A nanobody against a Rhodobacterales CHC2-type zinc finger protein

A surface that mixes nonpolar side chains, exposed backbone and polar groups poses a double problem: a binder must cover it closely while compensating the polar atoms it separates from water. The site considered here, on a zinc finger CHC2-type domain-containing protein from Rhodobacterales, presented such a mixture across its strands and loops.

Target sequence: MSRRRRQRPFRPKPNYNASTSDIFREVNEAARGQIRELAERWLSKTRRSGDNLLALNPTRNDKNIGSFSINTRSGVWADFATGDSGADIVSFYAYLHDTTQIEAARELAKLVGVRV

Starting nanobody: EVQLVESGGGLVKPGGSLRLSCAASGFTGIVIFRFWFRQAPGKEREFVSAIDRDGDTFYADSVKGRFTISRDNAKNSLYLQMNSLRAEDTAVYYCVTTESPNPEPSKYWGQGTLVTVSS

Structure prediction before any mutation:
């Protein structure tokens, strides 16, 4: 069993979150129901198509709406031009802001009211 | 190690059909998306179709109504049924899969299978 690089005590506290895996789940759950609002803050020239929000991909020189999509119910997203994708809003934030998953989760926790 | 192996390419006349397969193995995380991309000689790779983990499907406008993506999770296989083929469908077709691993996501590409649509 490898000794991992845990950034905090192994023993959970009686407060809200004790580990990094808990923060991912809690932030993604808390963001459910507001994925469209969050995505619309970060994206420009958006278009709705069913449950999906289509937009220009700001991480590349994207000129045409149609290839970059996030499902506003689930947070599942893809850029169909590149094959980049992710399962949730935390990964979407990380992708858009070029951060690690844990950094993205911590920033989103502030936005959605999850104590960390 | 993740392996993706495409098959089913070949020579077909315009209006014909082909079914591409992609056998996959070695995933250790959750598969998020499975894609087909293609690359014609002298052109950049382009998106053809995708299916996500919930079974929702996506198609490039140029193939809608003619191509159908599907999968068999028990066999860990991805398929592309291509009907009403046209000369502009000639390309190397690539299977692509994204996985949500610990700690960072991964994207894997197959070696490709050639489809030639020609009289």
């Amino acid at each position: 069993m490898s000794r991992r690089r845990r950034q905090r005590p192994f023993r959970p506290k009686p407060n809200y979150n004790a580990s990094t895996s808990d923060i991912f789940r809690e932030v993604n759950e808390a963001a459910r129901g507001q994925i469209r609002e969050l995505a619309e803050r970060w994206l420009s020239k958006t278009r709705r198509s069913g449950d999906n929000l289509l937009a220009l991909n700001p991480t590349r020189n994207d000129k045409n709406i149609g290839s970059f999509s996030i499902n506003t119910r689930s947070g599942v997203w893809a850029d169909f031009a590149t094959g980049d994708s992710g399962a949730d809003i935390v990964s979407f934030y990380a992708y858009l802001h070029d951060t690690t998953q844990i950094e993205a989760a911590r920033e989103l926790a502030k936005l959605v009211g999850v104590r960390v | 190690e993740v392996q993706l192996v495409e098959s089913g390419g070949g020579l077909v006349k315009p209006g014909g059909s082909l079914r591409l397969s992609c056998a996959a193995s070695g995933f250790t995380g959750i598969v998020i998306f499975r894609f087909w991309f293609r690359q014609a000689p002298g052109k950049e790779r382009e998106f053809v179709s995708a299916i996500d983990r919930d079974g929702d499907t996506f198609y490039a406008d140029s193939v809608k109504g003619r191509f159908t993506i599907s999968r068999d999770n028990a066999k860990n296989s991805l398929y592309l049924q291509m009907n009403s083929l046209r000369a502009e469908d000639t390309a190397v077709y690539y299977c692509v899969t994204t996985e949500s691993p610990n700690p960072e996501p991964s994207k894997y590409w197959g070696q490709g299978t050639l489809v030639t649509v020609s009289s």

Residues were numbered sequentially along each chain, without an antibody numbering scheme. Nothing was measured in a laboratory; every structure and every gain or loss was computed.

In the starting complex, binder F33, F35, F47, A50 and F58 gathered around target F80, while binder F37 lay against the adjoining loop at target A81, T82 and G83. Binder I32 covered target G86 and A87, binder T98 hydrogen-bonded to target S85, and binder K107 paired with target D84. Each candidate was made from, and compared with, the parent sequence, meaning the best design up to that point.

1. The combination of F33S, R53N and E104L produced a large predicted loss. In CDR1, binder F33 had rested on target V76, A78, F80 and S85, whereas binder R53 and E104 had only grazed the surface. The candidate could not be placed reliably on the target. Removal of the broad aromatic contact was the likeliest cause, although the substitutions were not tested separately.

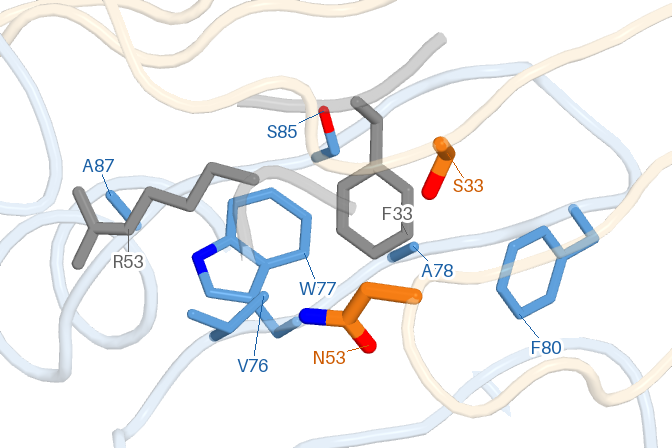
F33S and R53N near target V76, A78, F80, S85 and A87, with old side chains in gray, new ones in orange and target residues in blue. Each close-up shows one of several predicted models, with close polar atoms joined by dashes; the text counts only contacts that most of the models share.

2. F35E, in CDR1, gave a large predicted loss. The phenylalanine had lain against target F80 and G83, and with glutamate no dependable binding geometry emerged. A carboxylate is costly to strip of water, and an aromatic ring and a glycine probably offered it little in return.

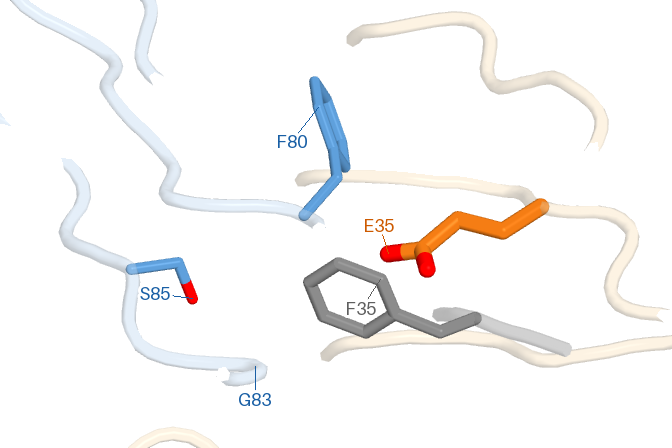
F35E beside target F80, G83 and S85.

3. With F58A, in CDR2, the predicted loss was large. The ring had been part of the cluster around target F80; alanine kept no consistent contact, and the nanobody shifted on the target. A methyl group was apparently too short to support this side of the cluster.

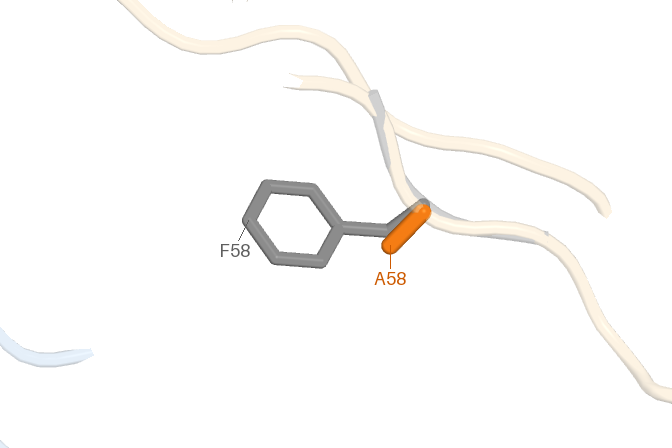
F58A, with the old binder laid onto the new pose and no target residue near enough to be drawn.

4. The CDR1 substitution I32D led to a large predicted loss. Isoleucine had covered target G86 and A87, while the aspartate candidate had no trustworthy placement. These small residues offer a surface for close packing but no positive charge, which plausibly made them poor neighbors for an acid.

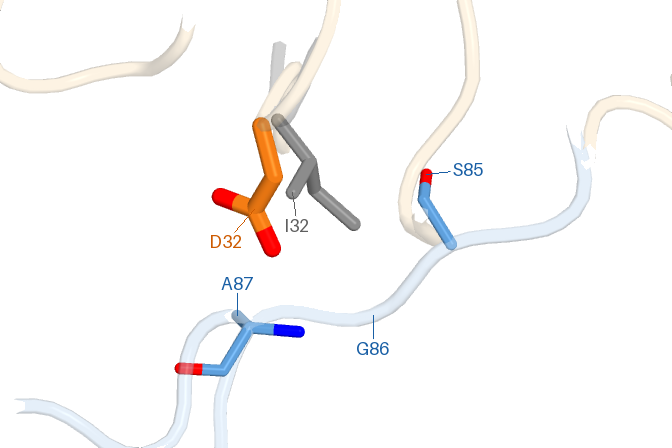
I32D near target S85, G86 and A87, with the candidate laid onto the earlier pose.

5. P103Y, in CDR3, brought a predicted gain. Proline had only brushed target Q101, whereas tyrosine reached target F24 on a helix. Binder P105 also settled against target G86 and S91. The added nonpolar contact may have been responsible, together with a loop freed from one proline's backbone constraint. This candidate became the parent sequence.

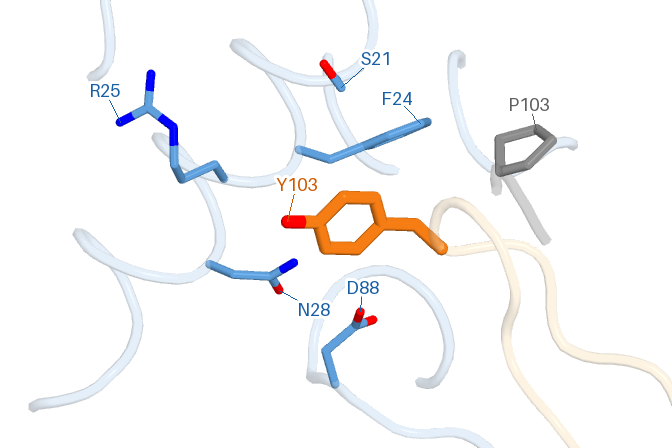
P103Y among target S21, F24, R25, N28 and D88, with the old binder laid onto the new pose.

6. K107N, also in CDR3, resulted in a large predicted loss. Lysine had formed a salt bridge with target D84, lain along target G83 and hydrogen-bonded to the backbone of target T82. Asparagine offered only a hydrogen bond to the backbone of target G83. The short, neutral amide seemed unable to replace lysine's combination of reach and charge.

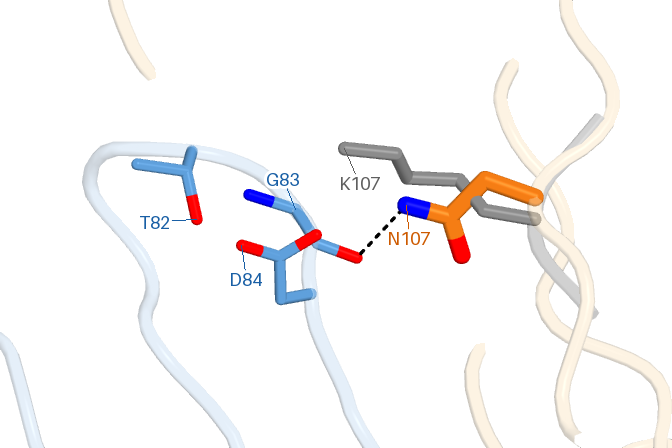
K107N beside target T82, G83 and D84.

7. For Y103N, the result was a predicted loss. Asparagine still contacted target F24, and a backbone hydrogen bond to target Q101 appeared, but binder P105 lost its contact with target G86. The new bond evidently did not compensate, perhaps because a small polar amide covers a phenyl ring less effectively than a larger, less polar side chain.

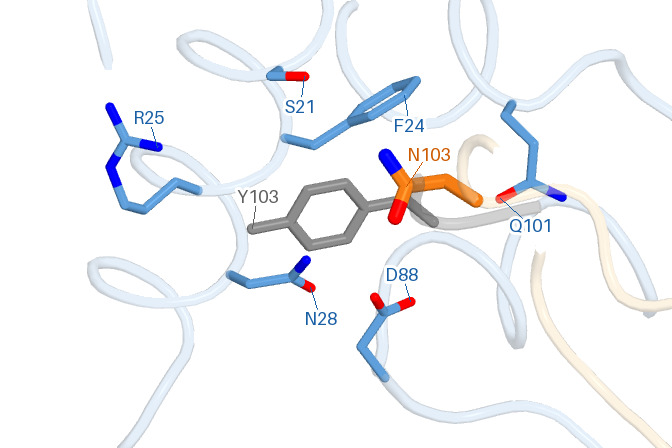
Y103N with target F24, Q101 and neighboring residues.

8. I32Y caused a large predicted loss. Tyrosine retained the contacts with target G86 and A87, extended them to target S85 and hydrogen-bonded to that residue's backbone. The contacts therefore did not explain the result. Taken with I32D, it suggested a preference for a moderately sized aliphatic group here.

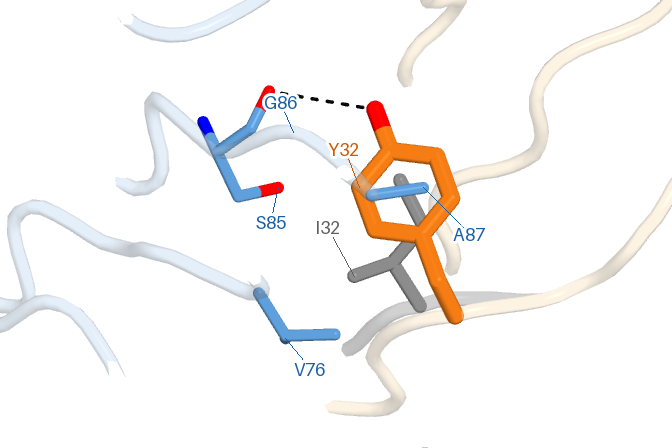
I32Y near target V76, S85, G86 and A87.

9. When T98L was introduced into CDR3, a large predicted loss followed. Threonine had both touched and hydrogen-bonded to target S85, and the leucine candidate yielded no reliable complex. Leucine is bulkier and lacks a hydroxyl, so it may have crowded the serine while depriving it of a polar partner.

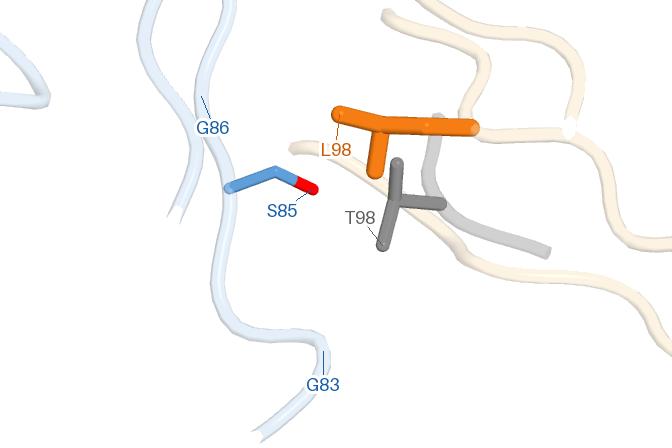
T98L beside target G83, S85 and G86.

10. P105I, in CDR3, gave a predicted gain and was carried forward. Proline had pressed against target G86 and S91, yet isoleucine only skimmed these residues and target S85 and Q101. Elsewhere, binder F37 gained contact with target F80 and binder Y103 made a backbone hydrogen bond to target Q101, while binder E104 lost its contact with that glutamine. The benefit thus appeared indirect, possibly arising from a small adjustment of the loop.

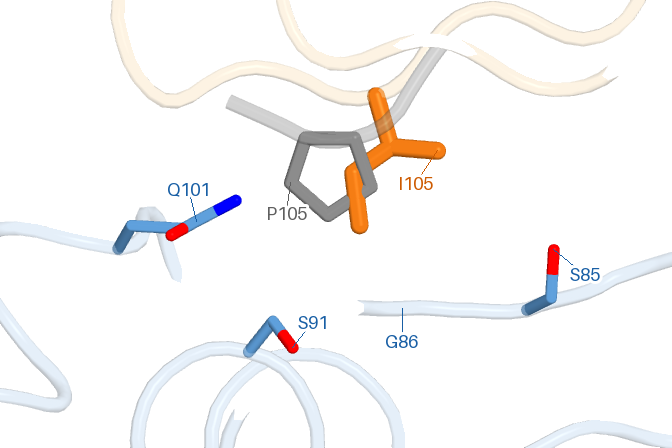
P105I among target S85, G86, S91 and Q101.

11. Together, F33I, F35Y and A50F produced a large predicted loss. All three original residues had contacted target F80, and the candidate's position on the target became uncertain. Although largely hydrophobic, the substitutions removed one ring, added a hydroxyl to another and put a new ring in place of a methyl group. They probably spoiled the fit around target F80, but none could be blamed individually.

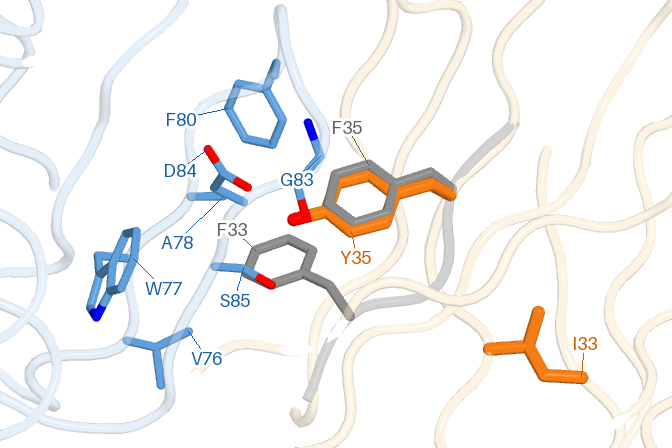
F35Y and F33I near target V76, A78, F80, G83 and S85, with the candidate laid onto the earlier pose.

12. Y103H left the prediction essentially unchanged. Histidine preserved both the contact with target F24 and the backbone hydrogen bond to target Q101, and it also leaned against that glutamine. A smaller ring apparently served as well, implying that the tyrosine hydroxyl was dispensable. The parent sequence kept tyrosine.

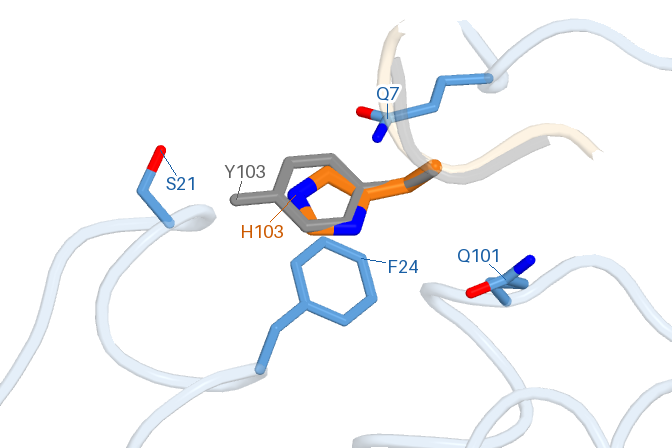
Y103H with target Q7, S21, F24 and Q101.

13. The candidate carrying I32H, F58K and I105V showed a large predicted loss. In the parent sequence, binder I32 had covered target G86 and A87, binder F58 had met target F80, and binder I105 had made only glancing contacts. No credible arrangement remained afterward. The earlier losses at binder positions 32 and 58 made those substitutions the likelier causes, and the effect of valine stayed unresolved.

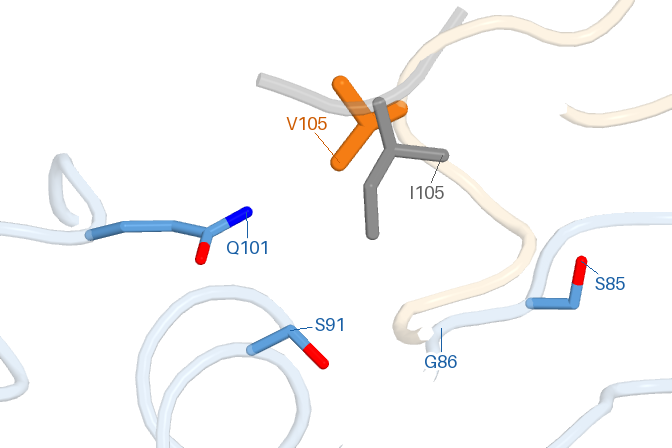
I105V near target S85, G86, S91 and Q101, with the candidate laid onto the earlier pose.

14. With I105W, there was a large predicted loss. Tryptophan reached target Y95 in place of isoleucine's light contacts, and binder F37 no longer met target F80. The bulky indole may have obtained its new contact at the expense of the fit at the aromatic cluster.

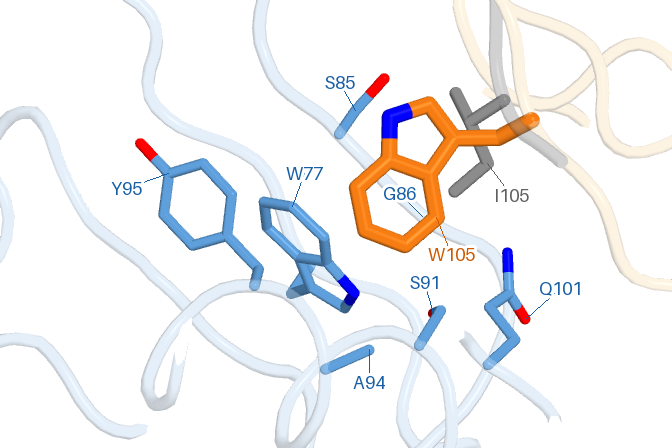
I105W with target S85, G86, S91, Y95 and Q101.

15. D52S and T57L in CDR2, combined with Y103L, yielded a predicted gain, and all three entered the parent sequence. Their own contacts hardly changed: binder position 52 still grazed target V76, position 57 had no persistent partner, and position 103 kept its contact with target F24 and backbone hydrogen bond to target Q101. The nanobody shifted, however, bringing binder F33 onto target W77, binder F35 onto target A78 and binder D54 into a hydrogen bond with target N71. This reseating plausibly explained the gain, which could not be assigned to any one substitution.

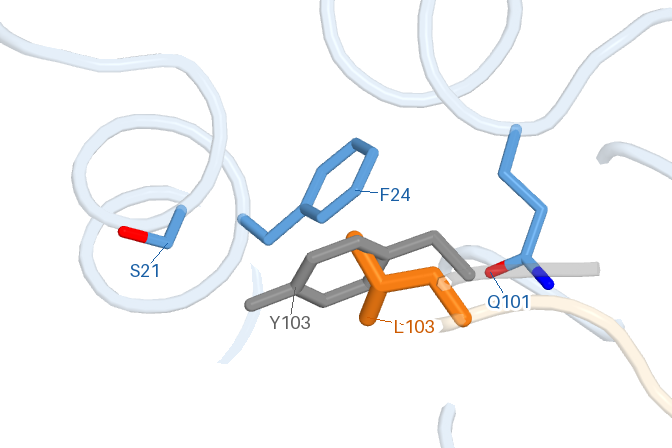
Y103L beside target S21, F24 and Q101.

16. S52F, D56S and I105S jointly gave a large predicted loss. The new phenylalanine made fuller contact with target V76, but neither new serine held on to the target. Binder D56 had hydrogen-bonded to target N52 and N71, and binder I105 had by then rested on target S85. The nanobody also moved, separating binder F33, F35 and F37 from target W77, A78 and F80, respectively. Either the lost contacts or displacement by the new ring could have contributed.

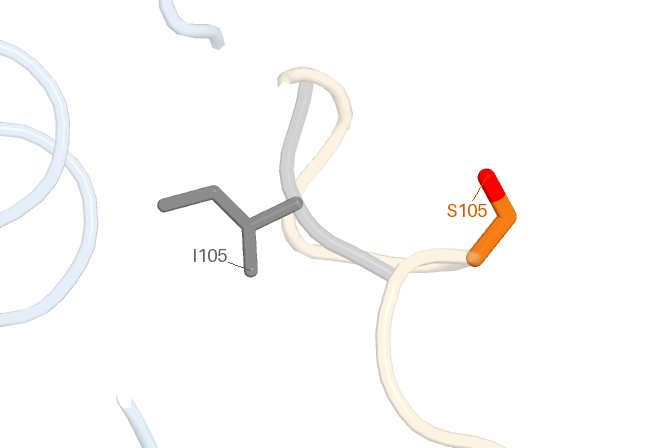
I105S, with the old binder laid onto the new pose and no target residue close enough to be shown.

17. L103H made no appreciable difference to the prediction, and leucine was retained. Both residues lay against target F24 and made the backbone hydrogen bond to target Q101. Since histidine had also matched tyrosine, the position appeared to accept either a ring or a sizeable aliphatic group.

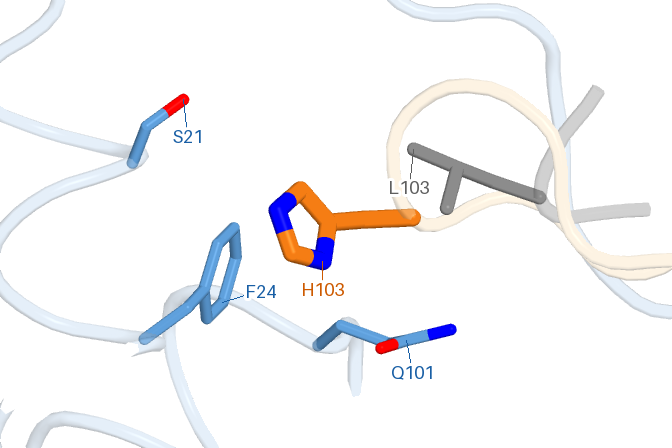
L103H near target S21, F24 and Q101.

18. D54N, in CDR2, led to a predicted loss. Aspartate had hydrogen-bonded to target N71 and S74, whereas asparagine made only faint contact with these residues and target V76. The two side chains are nearly the same size, so the difference probably lay in the carboxylate, which accepts hydrogen bonds through both oxygens and does so more strongly than a neutral amide.

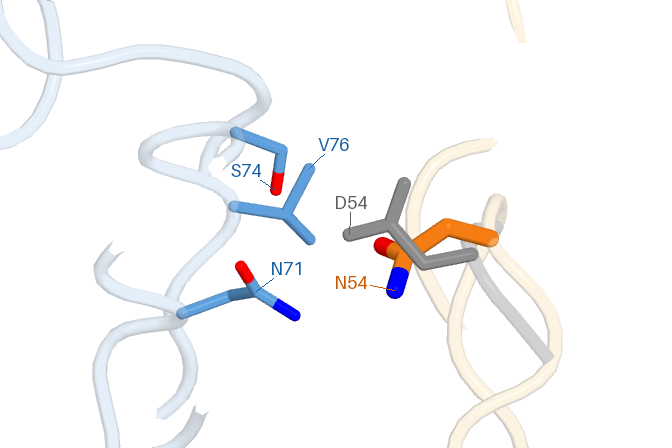
D54N beside target N71, S74 and V76.

The best design was candidate 15, which represented a large predicted gain over the starting nanobody and differed from it by D52S, T57L, P103L and P105I.

Final sequence: EVQLVESGGGLVKPGGSLRLSCAASGFTGIVIFRFWFRQAPGKEREFVSAISRDGDLFYADSVKGRFTISRDNAKNSLYLQMNSLRAEDTAVYYCVTTESPNLEISKYWGQGTLVTVSS

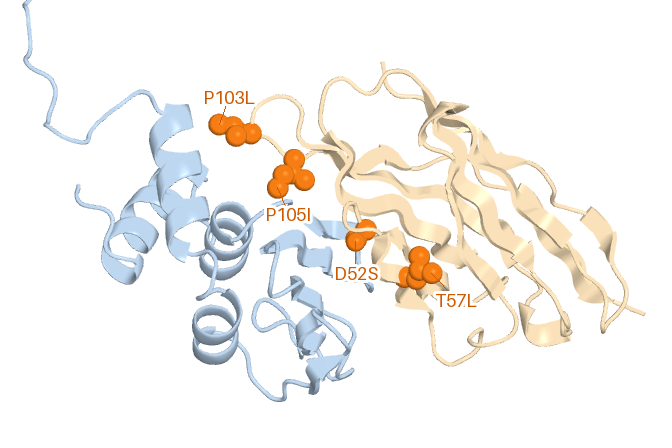
The whole final complex, with the target in pale blue, the binder in pale orange and side chains that differ from the start as orange spheres.

The predictions favored a binder that enclosed target F80 and its neighbors in a closely fitted nonpolar cluster, formed by binder F33, F35, F37, F47, A50 and F58. Single substitutions supported the rings at positions 35 and 58 directly; the case for the others rested on contacts or combined substitutions. Around this core, the favored binder residues were an aliphatic I32 over target G86 and A87, a small hydroxyl-bearing T98 at target S85, and a long, positive K107 at target D84. In CDR2, a carboxylate at binder position 54 suited target N71 and S74, while binder D56, never altered alone, bonded to target N52 and N71.

In CDR3, binder position 103 accommodated leucine, tyrosine or histidine against target F24, with proline and asparagine less favored, and position 105 did better with isoleucine than with proline or tryptophan. The predictions disfavored acids at binder positions 32 and 35, trimming or rearranging the aromatic cluster, removing the charge at 54 or 107, and oversized side chains at 32, 98 and 105, even where the larger residue made new contacts.